The target is the bacterial large ribosomal subunit protein uL10.

Target sequence: MAKTRKQKEALVKDLSERLGKMKAAVLVNYRGISVPQIQELRKKLKEKDADFAIAKNRLFKIALKEKQLECPEEIFKGPLAISFGYKDEVAPSKIIKDFSKENELPEILGGFFEGKYVEKDVIEELAKLPSHEELLARFVYVINAPVSGFVNVLRGNMTGLINALNQIKEGK

Starting minibinder: SEEDEERKEQVEELFEQIDELIEEAKAAGEKISPAFEPIVTIMKRAIGEAAEINPAAALNAAIQLKNVSAN

All structures and effects described here come from comparing predicted complexes, and none is measured.

Trial 1 changes binder Glu49 to Gln, and computed binding goes up. This residue in the binder's second helix hydrogen bonds to target His132 in either form, so the amide keeps the bond while dropping a negative charge. Elsewhere, binder Val68 loses contact with target Leu154. The contacts do not explain the gain, but the Gln49 design becomes the current lead.

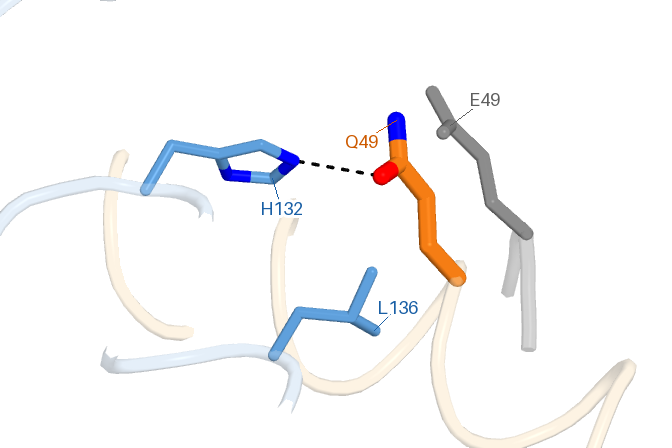
Binder Glu49 to Gln beside target His132 and Leu136, with the old side chain gray, the new one orange and target residues blue. Each close-up shows one of several predicted models, with close polar atoms joined by dashes; only those that persist from model to model count as bonds in the text.

Trial 2 combines Thr41 to Val, Gln49 to Met and Ile53 to Leu, for a large predicted loss. In the current lead, these second-helix residues meet target Phe113, His132 and Val140, respectively. The variant cannot be placed reliably on the target. Methionine gives up the amide that bonds to His132, which may matter, but any of the changes could be responsible.

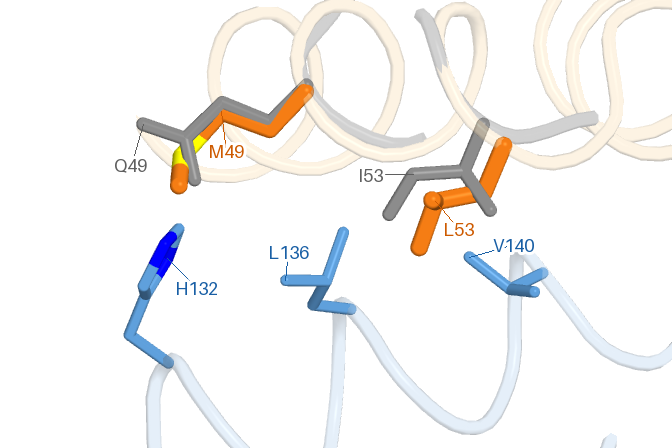
Binder Ile53 to Leu and Gln49 to Met, overlaid on the earlier pose near target His132, Leu136 and Val140.

In trial 3, Lys31 to Ser, Ala50 to Ile and Asn60 to Ile are predicted to weaken binding greatly. In the current lead, loop residue Lys31 has no lasting partner and Asn60 only grazes target Ile143, whereas Ala50 sits against target Phe139 and Val140. A branched isoleucine may crowd that spot, although the variant yields no dependable pose to confirm it.

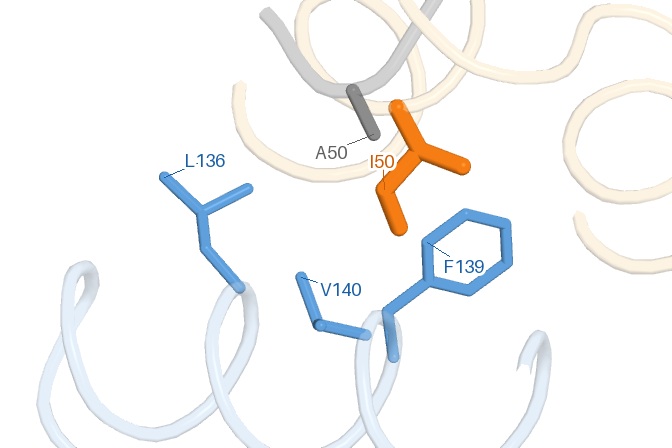
Binder Ala50 to Ile, with target Leu136, Phe139 and Val140.

Trial 4 makes Ile42 to Trp and Ala57 to Val, and computed binding drops sharply. Binder Ile42 nestles among target Glu89, Phe113 and Leu129, while Ala57, in the third helix, rests on target Val140. Both replacements add bulk where the surfaces already meet. Crowding is plausible, but the variant's placement is too uncertain to tell.

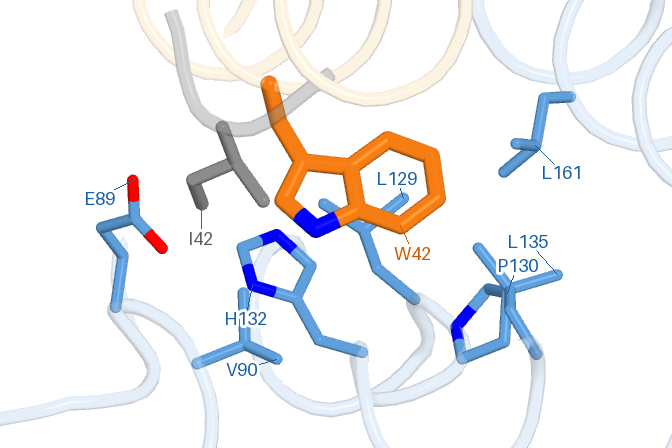
Binder Ile42 to Trp amid target residues including Glu89, Val90, Leu129 and Leu135.

With Ile42 to Arg, Arg45 to Val and Ile47 to Met, the trial 5 design is predicted to bind far more weakly. No trustworthy pose emerges. The changes put a charge in the largely hydrophobic site of Ile42, remove the side chain that forms a salt bridge with target Glu89 and a hydrogen bond with His132, and alter a contact with target Phe139. Each could contribute.

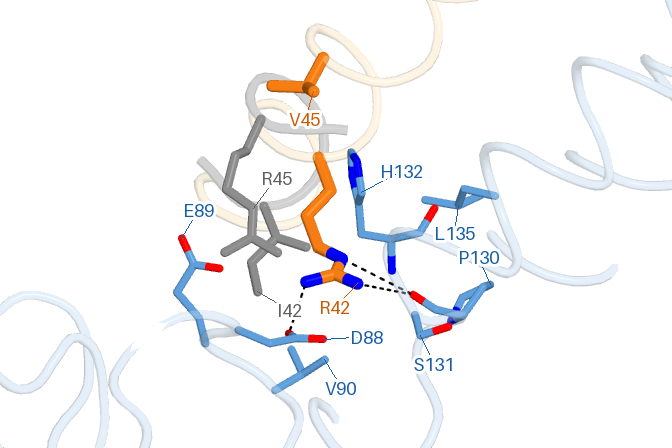
Binder Ile42 to Arg and Arg45 to Val near target Asp88, Glu89, Val90 and His132.

Trial 6 changes only Ser33 to Phe and gives a predicted loss. The serine, in a binder loop, has no consistent target contact. The new ring reaches target Met158, and binder Val68 regains target Leu154. These additions leave the loss unexplained, and show that extra contacts need not improve a design.

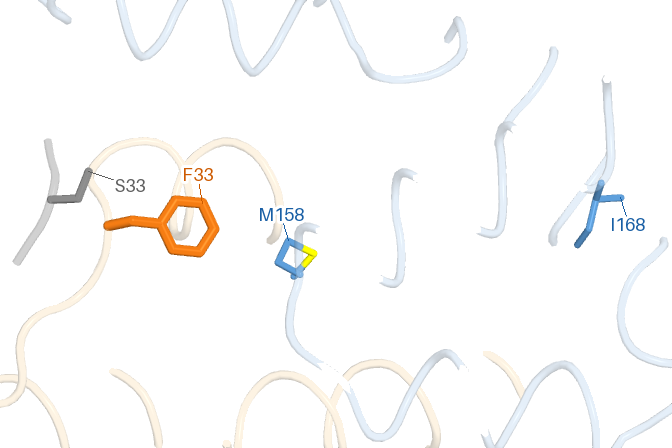
Binder Ser33 to Phe, with target Met158 and Ile168.

In trial 7, Ala46 to Arg sends computed binding steeply down. The alanine, in the second helix, lies against target Leu135 and Phe139. Arginine keeps Leu135, reaches His132 and forms salt bridges with target Asp88 and Glu89, but leaves Phe139. In this setting, the new charge pairs may not repay the lost hydrophobic contact and the cost of fitting a long side chain.

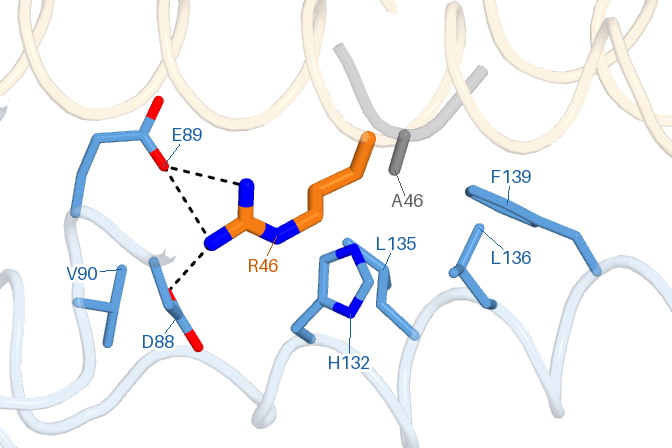
Binder Ala46 to Arg among target Asp88, Glu89, His132, Leu135 and Phe139.

Trial 8 pairs Arg45 to Val with Ala56 to Val and is predicted to weaken binding. Val45 loses the salt bridge to target Glu89 and merely brushes His132. Position 56, in the third helix, gives up a marginal contact with target Ile143, and the binder shifts. Losing the arginine's polar bonds is a likely cause, though it is not tested alone.

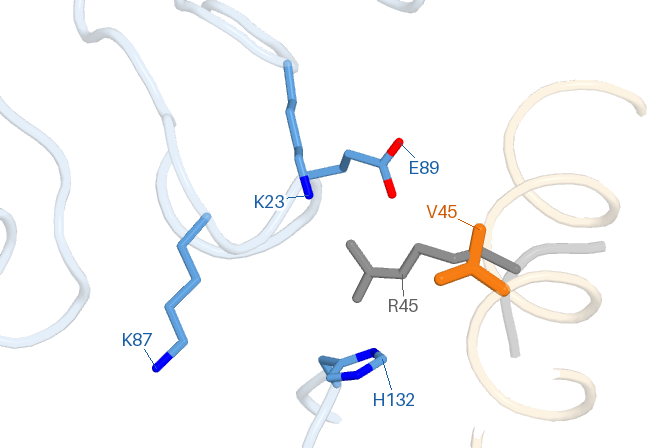
Binder Arg45 to Val, with target Lys23, Lys87, Glu89 and His132.

Trial 9 introduces Lys31 to Leu and Arg45 to Pro, and the predicted loss is large. The variant has no well-defined position on the target. Binder Lys31 has no stable contact to lose, so suspicion falls on the proline, which cannot make the arginine's bonds and, lacking a backbone amide hydrogen, tends to disrupt a helix.

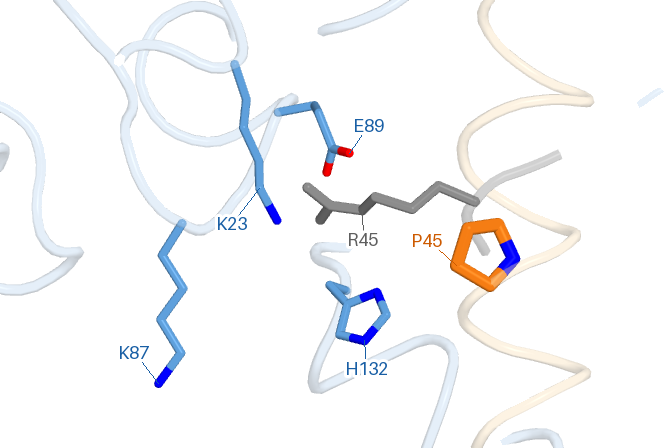
Binder Arg45 to Pro, with target Lys23, Lys87, Glu89 and His132.

In trial 10, Ile47 to Leu and Ala70 to Gly lower computed binding. Leu47 touches target Phe139 as isoleucine does, position 70 engages the target in neither form, and binder Ile53 picks up target Leu136. The contacts offer no clear reason. A different fit against the ring, or a third helix loosened by glycine, is possible.

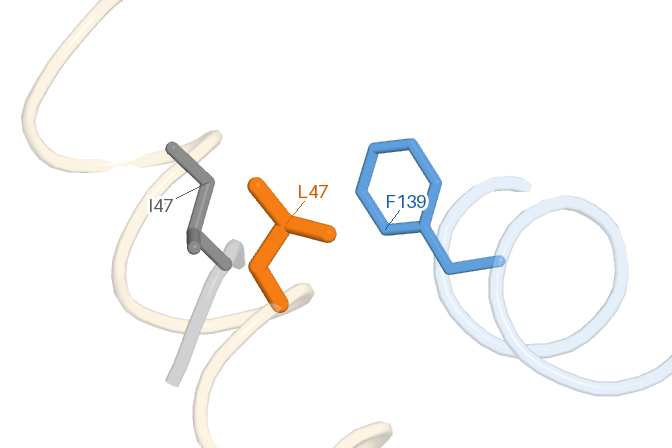
Binder Ile47 to Leu beside target Phe139.

Trial 11, with Ser33 to Ile and Arg45 to Lys, brings a large predicted loss. Ile33 finds target Leu165. Lys45 keeps the salt bridge to target Glu89 and stays near the similarly charged target Lys23, but loses the close packing against Glu89 and the hydrogen bond to His132. Charge alone may not replace arginine's broad guanidinium group, although the loop change could also be at fault.

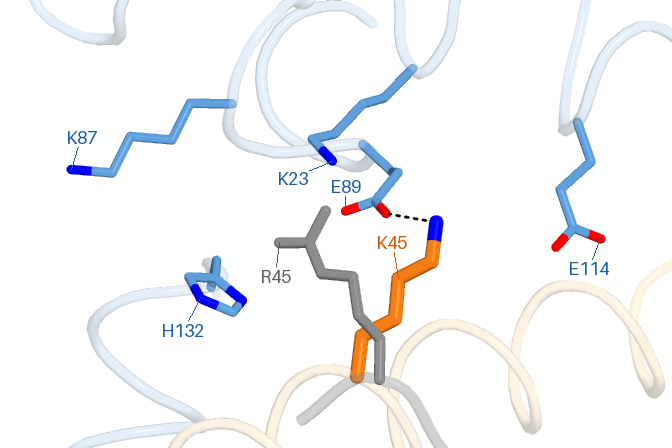
Binder Arg45 to Lys near target Lys23, Glu89, Glu114 and His132.

Trial 12 makes Ala61 to Asn and Ser69 to Val, and the design is predicted to bind more tightly. Both lie in the third helix. Asn61 preserves alanine's contact with target Phe139 and adds a hydrogen bond to that residue's backbone, while position 69 has no regular partner before or after. The new bond is an attractive explanation, but the pose also shifts and neither change is isolated. Both join Gln49 in the current lead.

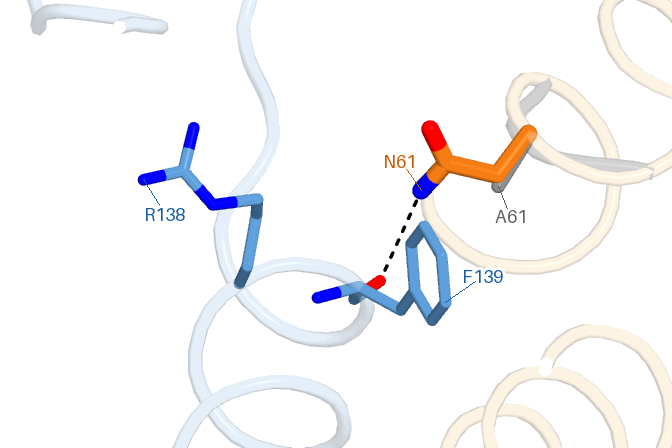
Binder Ala61 to Asn beside target Arg138 and Phe139, with the old binder overlaid on the new pose.

Trial 13 combines Ala25 to Lys, Ala46 to Arg and Gln49 to Glu, for a predicted gain. Arg46 forms a salt bridge with target Glu89 and a hydrogen bond with His132 while retaining both Leu135 and Phe139. Glu49 still bonds to His132, position 25 in the first helix remains without a firm contact, and binder Ser33 gains a hydrogen bond to the backbone of target Ile168.

Unlike in trial 7, the arginine adds polar bonds without sacrificing Phe139. The shifted pose or the nearby negative charge of Glu49 may help accommodate it, though no single change can take the credit. This design becomes the current lead.

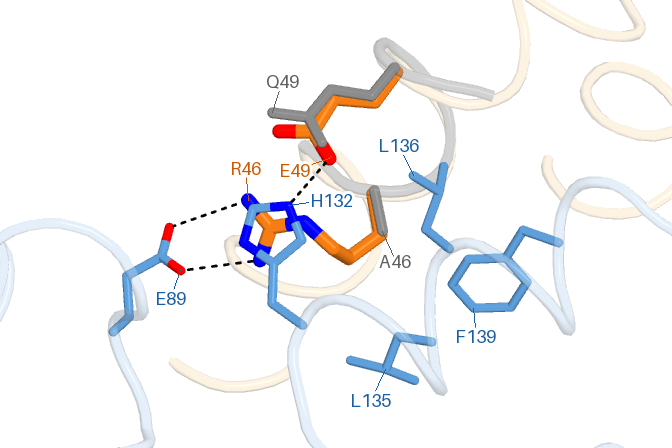
Binder Ala46 to Arg and Gln49 to Glu, with target Glu89, His132, Leu135 and Phe139.

In trial 14, Thr41 to Glu, Arg45 to Gln and Glu49 to Phe drive computed binding far down. In the current lead, Thr41 leans on target Phe113, Arg45 pairs with target Glu89 and Glu114, and Glu49 bonds to His132. The variant's pose is unresolved, but adding an acid and removing a base near those target glutamates probably spoils the charge match. Phenylalanine also cannot supply the hydrogen bond.

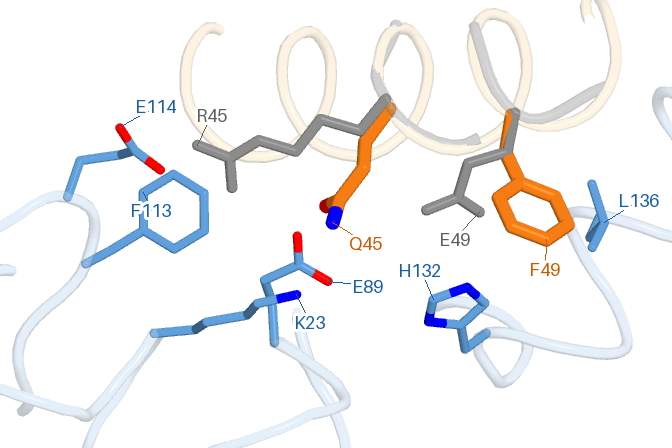
Binder Glu49 to Phe and Arg45 to Gln, overlaid on the earlier pose near target Glu89, Glu114 and His132.

Trial 15 changes Asn71 to Glu and leaves computed binding essentially unchanged. The binder's terminal residue trades a backbone hydrogen bond to target Lys169 for glancing contacts with Asn166 and Lys169, suggesting that this bond contributes little. The current lead keeps Asn71.

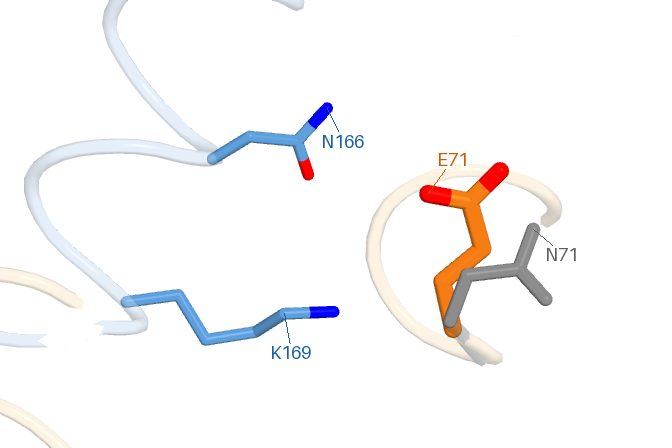
Binder Asn71 to Glu, with target Asn166 and Lys169.

Trial 16 brings together Ile32 to Glu, Phe36 to Met and Arg45 to Ala, and computed binding goes down. None of the new residues holds a persistent contact. Gone are the packing of Phe36 against target Leu165, Ile168 and Lys169, the salt bridges of Arg45, and the light touch of Ile32 on Lys169. Binder Val40 also leaves Leu165. Both hydrophobic and electrostatic losses may contribute, and the changes are discarded.

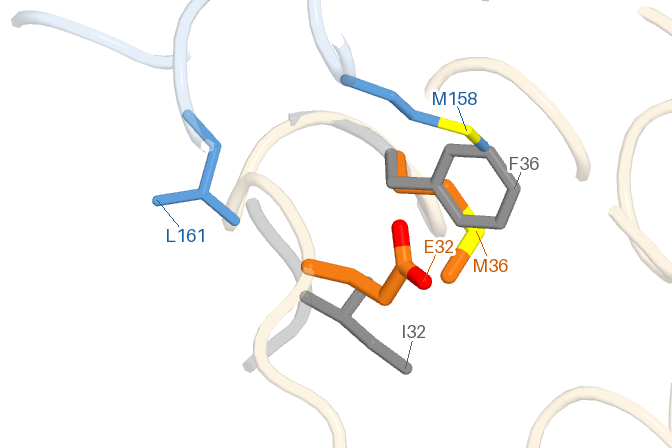
Binder Phe36 to Met and Ile32 to Glu, with target Met158 and Leu161 and the old binder overlaid on the new pose.

The best design overall comes from trial 13 and is predicted to bind far more tightly than the start, with a confidently modelled interface. It carries Ala25 to Lys, Ala46 to Arg, Ala61 to Asn and Ser69 to Val, while position 49 is back to its original glutamate.

Final sequence: SEEDEERKEQVEELFEQIDELIEEKKAAGEKISPAFEPIVTIMKRRIGEAAEINPAAALNNAIQLKNVVAN

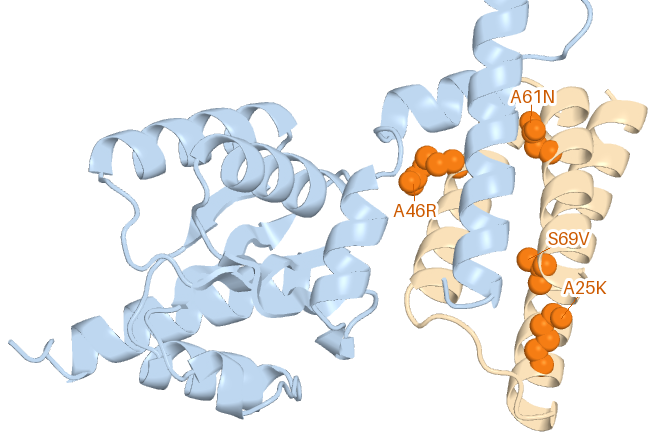
The whole final complex, with the target pale blue, the binder pale orange and side chains that differ from the start as orange spheres.

Against this target, the predictions favor a closely fitted hydrophobic face on the binder's second and third helices. Binder Phe36, Val40 and Val68 gather around target Leu165, and binder Ile42 meets target Phe113 and Leu129. Binder Met43, Ile47 and Ile53, with small alanines at 50 and 57, cover the patch around target Phe139 and Val140.

They also favor polar bonds beside that face: arginines at binder positions 45 and 46 facing target Glu89, a hydrogen-bonding side chain at 49 for target His132, and asparagine at 61 for the backbone of target Phe139. Arg46 depends on its setting, being favored only in the design where it also touches Phe139.

The predictions disfavor designs that replace Arg45, add bulk at 42, 50 or 57, put a charge at 42, or make Ser33 large and hydrophobic. Most of these warnings come from combined changes, so they apply less certainly to any one position.